# Reading an endonuclease surface through minibinder mutations

An aspartate sits on a helix of our target, an endonuclease from Bacteroidota, with a lysine beside it and hydrophobic side chains just beyond. Facing it is a 63-residue minibinder.

The target sequence is: MDIFVYILFSIKDDDRFEFGFASDLETRIKAHNQGLSPLTKNFRPWKLFATKKVETRSQAAIMVKDLRRMKSKDGMVIYMLQNDFVVSKE

The binder starts as: MSPYEFLLRRLIRNKNYDILDLLIEYIADHDPDFFDKYKDDPKYFGEAYKFYEKVLARRAKKQ

Predicted structure:
Amino acid sequence: MDIFVYILFSIKDDDRFEFGFASDLETRIKAHNQGLSPLTKNFRPWKLFATKKVETRSQAAIMVKDLRRMKSKDGMVIYMLQNDFVVSKE
Amino acid sequence: MSPYEFLLRRLIRNKNYDILDLLIEYIADHDPDFFDKYKDDPKYFGEAYKFYEKVLARRAKKQ
Repeated sequence: MDIFVYILFSIKDDDRFEFGFASDLETRIKAHNQGLSPLTKNFRPWKLFATKKVETRSQAAIMVKDLRRMKSKDGMVIYMLQNDFVVSKE
Repeated sequence: MSPYEFLLRRLIRNKNYDILDLLIEYIADHDPDFFDKYKDDPKYFGEAYKFYEKVLARRAKKQ
């Protein structure tokens, strides 16, 4: 079963990003946009920014932790490009 | 605004040219048609197009 690390960005509040992982990416994004998470409901709608397919939940958790530790958006960009994230075209 | 456009505008505004080069290399590999619509754009995306031209020229020499 595939696991995806995801980066979402807020249409409402530019520069706001959400990091997580899921095996069912579409369902997870839908849940955020339905307001099912207190941390993300006030910044809806959320769009997919980039994804990375990984093999294990442990790998996914490490990547999310690395992303959340970034002090700047530039660091996030370097990380996702160096780790072969797929950037959304939409 | 797409993720590419968001990043390009931010990187040019902040003059982060090393990261800009990395992103443009990525776009050239994954979405080579992306820049066609910005050839004559007067602002950030026109400037990004010029960096894209430099990447294409660099790649042509590497052959």

Every structure here is predicted, and every verdict on binding is computed from those models rather than measured.

That aspartate is the target's D74. The binder's first helix lies along target F49 and K73, and its second along V77, I78, L81 and the loop containing V87. Each variant is built from the working design, the best so far, and compared with it.

## 1. R10Y

Is R10Y favourable or unfavourable for binding? Favourable, by prediction. Arginine in the binder's first helix forms a salt bridge with target D15 and leans on K73. Tyrosine gives up the bridge, keeps K73, and both touches and hydrogen-bonds to D74, while binder F6 also reaches K73. A ring with a polar tip seems to suit these charged neighbours. R10Y enters the working design.

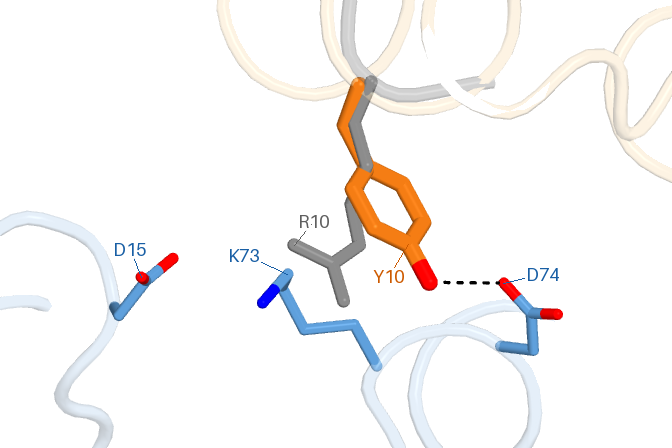
R10Y near target D15, K73 and D74, with the old side chain gray, the new one orange and target residues blue. These views use one predicted model apiece and draw its polar contacts as dashes; only those that persist from model to model count as bonds in the text.

## 2. F6L/I12V

Is F6L/I12V predicted to bind worse than the working design? No, better. In the first helix, F6 touches target D14, F17, F49 and K73, whereas leucine meets F9 and D14. Binder L7 gains target V77, and position 12 makes no lasting contact either way. The smaller side chains may let the helix settle differently, though their effects cannot be separated. Both stay.

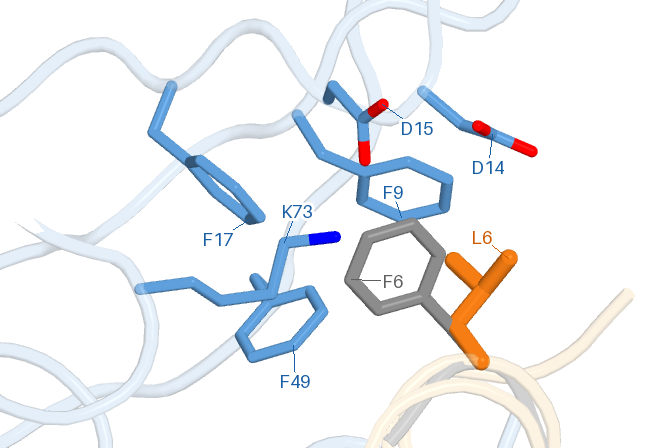
F6L among target F9, D14, F17, F49 and K73.

## 3. D31S

Would switching to D31S improve our hit? No, the models call it a lateral move. The binder's loop aspartate rests against target K89, and serine hydrogen-bonds to it instead. A negative charge appears unnecessary here, and we leave the working design alone.

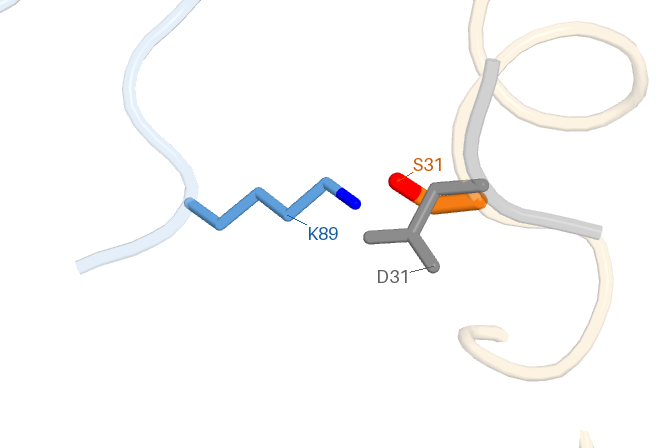
D31S beside target K89.

## 4. P3H/I19R

Is P3H/I19R a stronger binder? No, it is predicted to be far weaker, with no reliable placement on the target. Binder P3 normally sits against target F49 and S88, and I19, in the second helix, against D74, V77 and I78. Arginine might pair with D74, but it would bring charge onto hydrophobic side chains. Either mutation could be responsible.

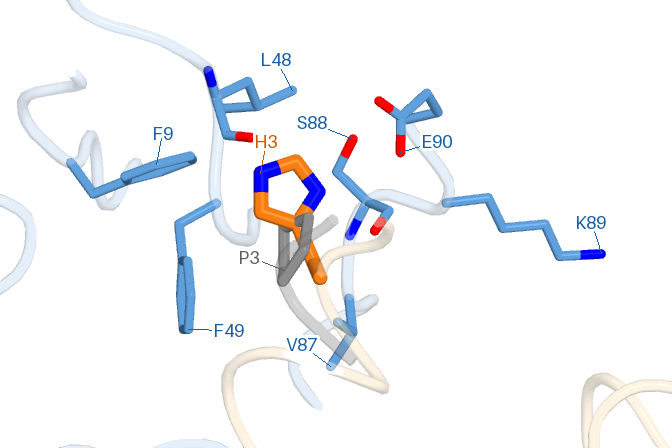
P3H near target F49, V87 and S88.

## 5. Y26D/H30Y/D31N

How does Y26D/H30Y/D31N alter the interaction? It greatly diminishes it in the models. Binder Y26, in the second helix, covers target L81 and V87 and hydrogen-bonds to the backbone of F85 and V87. Aspartate does none of this, and binder L23 loses L81. Y30 meets target K89 more fully than histidine does, N31 lets go of it, and L6 gains F49. Losing the ring at 26 is the likeliest cost.

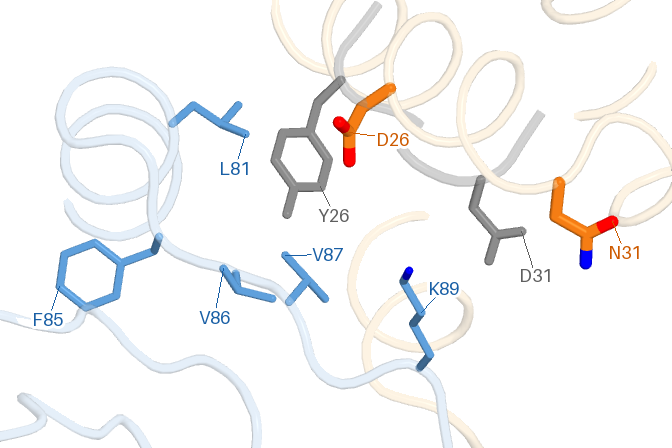
Y26D and D31N with target L81, F85, V87 and K89.

## 6. P3N/D31E/Y38L

Does P3N/D31E/Y38L make the binder stickier? No, far less sticky, by prediction. Binder N3 keeps target F49 and S88 and adds backbone hydrogen bonds there and at L48, while E31 forms a salt bridge with K89. Position 38 stays off the interface. However, binder L6 loses target D14 and L7 loses V77, so the new polar bonds may come at the expense of the first helix's fit.

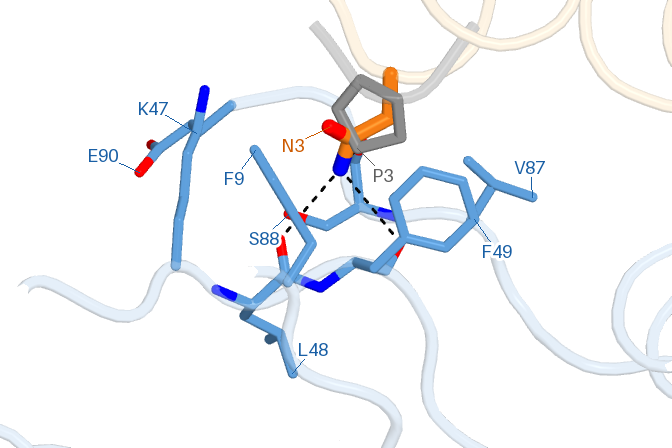
P3N beside target L48, F49 and S88.

## 7. L22M/D31Q

Does L22M/D31Q favour binding? Yes, the prediction improves. Leucine in the binder's second helix only grazes target L81, while the longer, flexible methionine lies against both I78 and L81. Q31 keeps the K89 contact, and binder Y26 trades target V87 for D84. Fuller hydrophobic coverage is a plausible reason, though neither mutation is tested alone. Both join the working design.

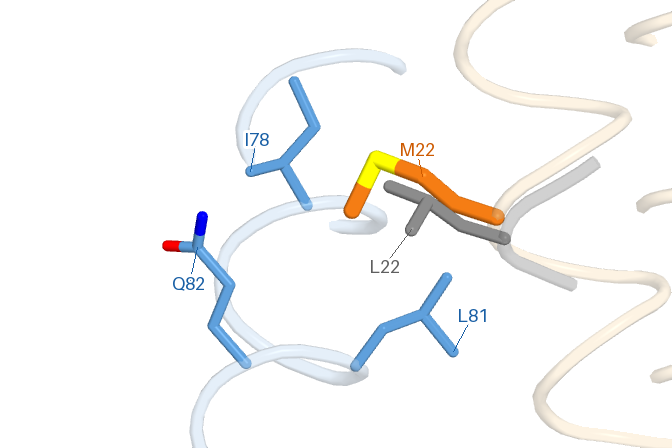
L22M with target I78, L81 and Q82.

## 8. N14K

Is N14K expected to bind worse than the working design? No, they are comparable. Asparagine in the binder's first helix has no lasting partner, and lysine forms a salt bridge with target D74. Such a pair may only repay the cost of shedding water. The working design stays as it is.

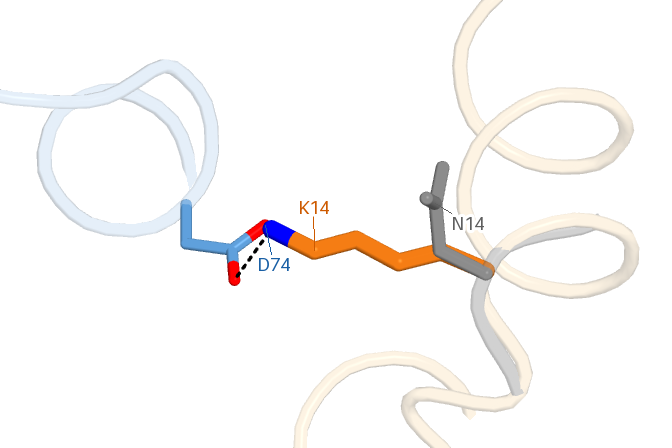
N14K beside target D74.

## 9. M22L/L23N

Would adopting M22L/L23N improve our hit? No, it is a large predicted setback, and the binder's placement becomes uncertain. M22 covers target I78 and L81, and L23 also meets L81. Leucine at 22 is tolerated in earlier designs, so suspicion falls mainly on the polar asparagine facing a greasy patch.

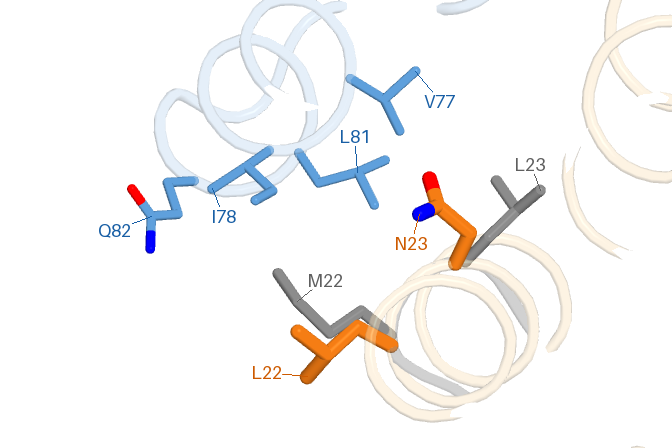
M22L/L23N, laid onto the earlier design's pose, near target V77, I78 and L81.

## 10. L7I/Y10L

Does L7I/Y10L bind more strongly? No, much more weakly in the models. Binder I7 keeps leucine's contacts with target F49 and V77. L10 retains K73 but loses D74, having no hydroxyl to offer, and binder Y26 loses target D84. The missing tyrosine is a reasonable explanation, although isoleucine's branching could also disturb the helix.

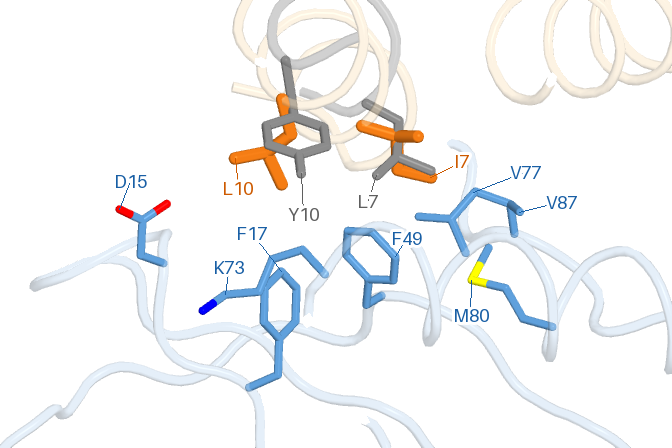
L7I/Y10L with target F49, K73 and V77.

## 11. M1T/P3W/L11R

What does M1T/P3W/L11R do to the interaction? It sharply diminishes the predicted binding, leaving no trustworthy pose. Beforehand, binder M1 brushes target F9 and E90, L11 brushes D74, and P3 nestles against F49, V87 and S88. Tryptophan may be too bulky for that niche, but the other mutations cannot be cleared.

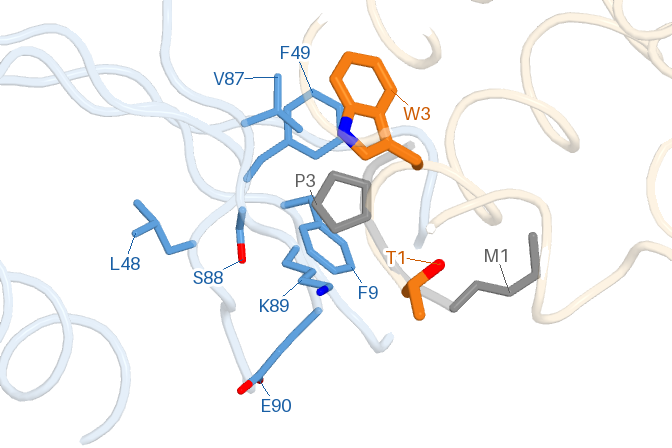
P3W and M1T near target F9, F49, V87, S88 and E90.

## 12. Y4W

Does Y4W make the binder stickier? No, it is computed to be much less sticky. Both rings, early in the binder's first helix, touch target V87, and the only listed loss is binder Y26's contact with D84. The larger ring may crowd its neighbours, but the contacts do not explain so large a drop.

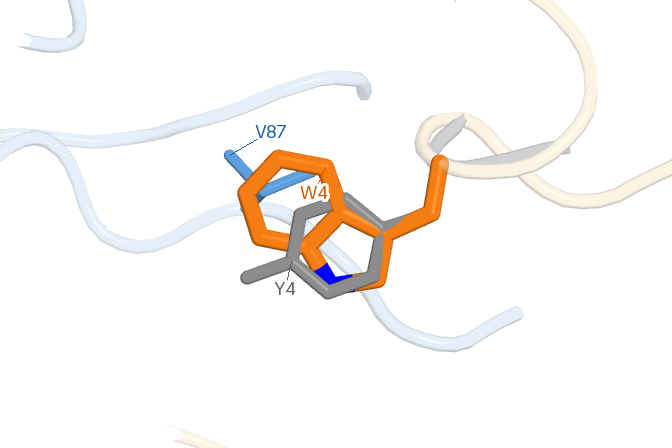
Y4W beside target V87.

## 13. R9Y/L23Y

Is R9Y/L23Y favourable for binding? No, the prediction is unfavourable. Binder R9, in the first helix, forms a salt bridge with target D14, while tyrosine finds no lasting partner. Y23 still meets L81. Binder residues 2 to 4 gain contacts with target K89, F9 and the S88 backbone, but Y10 slips off D74 and Y26 off D84, suggesting a shifted fit.

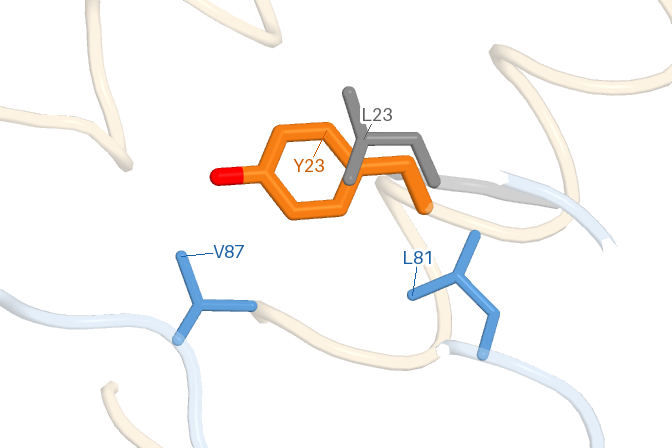
L23Y near target L81 and V87.

## 14. M1T/R9Y

Is M1T/R9Y worse at binding than the working design? Yes, the models rate it worse. Binder T1 skims target F9 and E90 as methionine does, and also K47. Y9 again loses the bridge to D14, and binder Y26 swaps target D84 for V87. Seeing R9Y in both this variant and the previous one makes it a suspect, without isolating it.

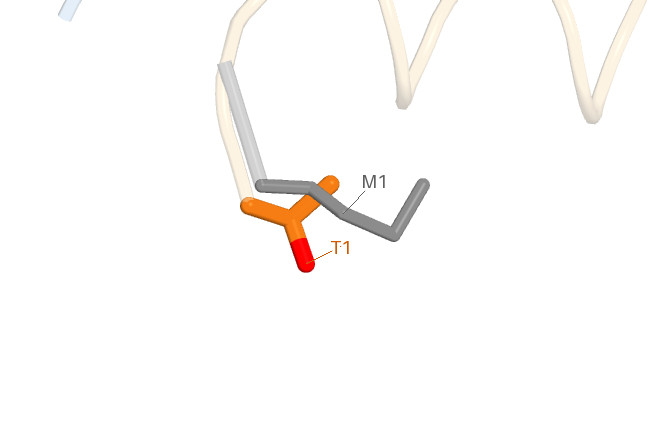
M1T, with no target residue close enough to be drawn.

## 15. L6Y/A28I

Would L6Y/A28I improve our hit? No, it is predicted to be a sideways step. Binder L6 touches target F9 and D14. Tyrosine meets D14, F17, F49 and K73, hydrogen-bonding to K73 and the D14 backbone, while position 28 stays clear of the target. Binder R9 loses its salt bridge, which may offset the gains but evidently is not indispensable. Neither mutation is kept.

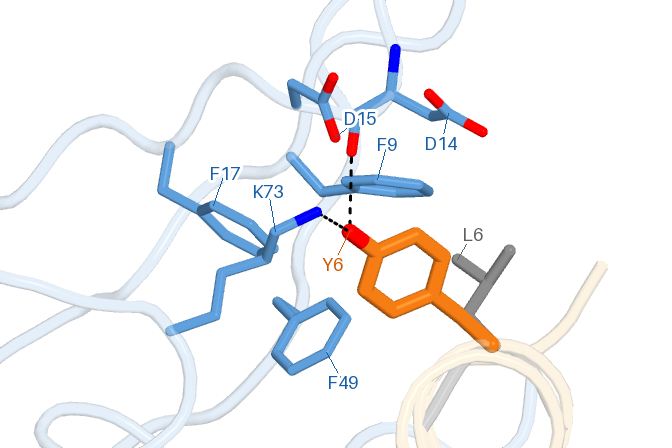
L6Y among target F9, D14, F17, F49 and K73.

## 16. L11Y/N14K/D41A

Is L11Y/N14K/D41A a stronger binder? Yes, by prediction. Where L11 in the first helix merely grazes target D74, tyrosine hydrogen-bonds to it and lies against both D74 and V77. Binder K14 adds its salt bridge, while Y10 and N16 release D74. Loop position 41 stays away from the target. Since N14K alone looks neutral, Y11 probably contributes, perhaps together with the lysine, though D41A could matter too. All three are carried forward.

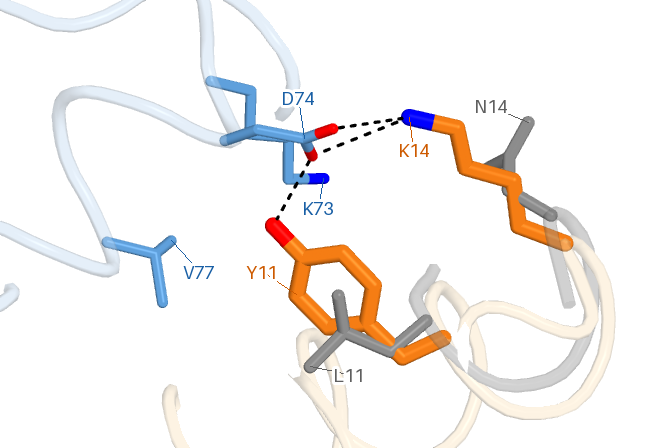
L11Y and N14K with target K73, D74 and V77.

## 17. P3S/L23V/Q31K

How does P3S/L23V/Q31K change the interaction? The modelled interaction is greatly diminished. Binder S3 keeps target F49 and S88 and hydrogen-bonds to the F49 backbone, but loses V87. The shorter V23 only skims V77 and L81, K31 leaves the like-charged target K89, and binder Y26 exchanges D84 for V87. Thinner packing and charge repulsion could both contribute.

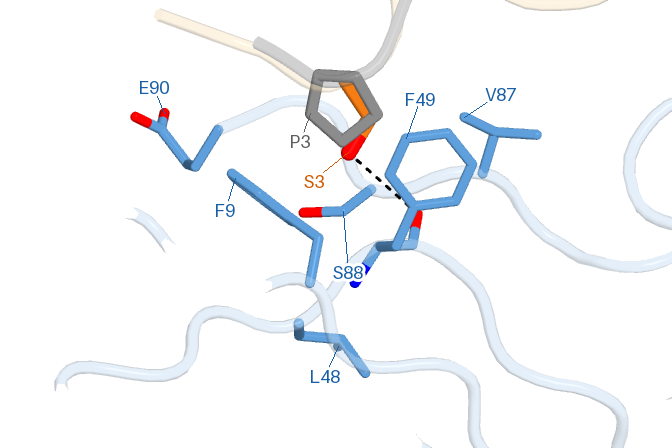
P3S near target F49, V87 and S88.

## 18. P3I/Y11D

Does P3I/Y11D make the binder stickier? No, far less so in the prediction, which yields no dependable pose. Isoleucine replaces the compact proline against target F49, V87 and S88. Aspartate removes the ring touching D74 and V77 and would put a negative charge beside D74. Either change could be costly.

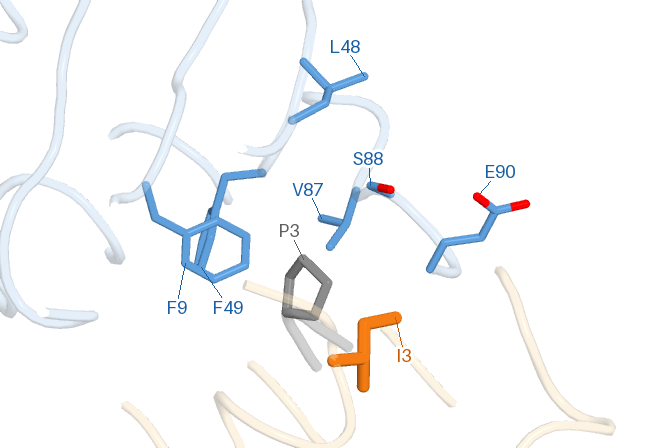
P3I, laid onto the earlier design's pose, near target F49, V87 and S88.

## What this target asks of a binder

The best design is variant 16, carrying F6L/R10Y/L11Y/I12V/N14K/L22M/D31Q/D41A. Its predicted binding is far better than the starting design's, and its interface is modelled with confidence.

Its sequence is: MSPYELLLRYYVRKKNYDILDMLIEYIADHQPDFFDKYKDAPKYFGEAYKFYEKVLARRAKKQ

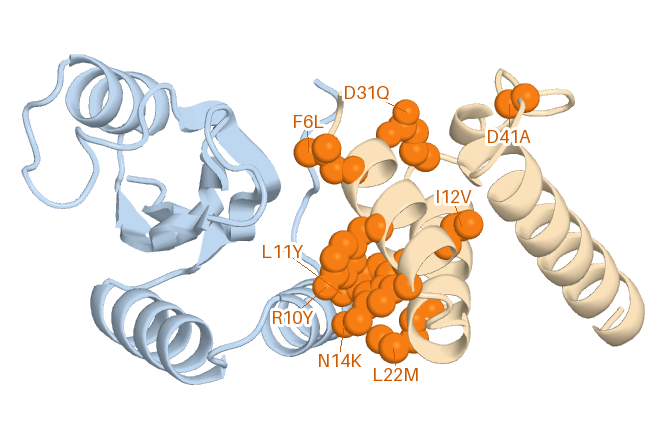
The final complex, with the target pale blue, the binder pale orange and side chains that differ from the start as orange spheres.

Around target K73, D74 and V77, the predictions favour tyrosines at binder positions 10 and 11, whose rings offer packing and whose hydroxyls can bond to the aspartate. Lysine at 14 is compatible, though it brings no predicted gain alone.

Along target I78 and L81, they favour hydrophobic side chains at 19, 22 and 23, with Y26 reaching the backbone of the adjoining loop. Around target F49 and V87, they favour keeping binder P3, Y4 and L7. Every variant replacing the proline fares far worse, although each carries other mutations. There is more freedom at 6, which accepts leucine or an aromatic ring, and at 31, where aspartate, serine and glutamine all serve beside target K89.

The models argue against tryptophan at 4 and, less directly, against tyrosine at 9, charged or small polar residues on the second helix's hydrophobic face, and like charges opposite target D74 or K89. Extra hydrogen bonds and salt bridges do not by themselves promise a predicted gain, so judge each by the packing that survives around it.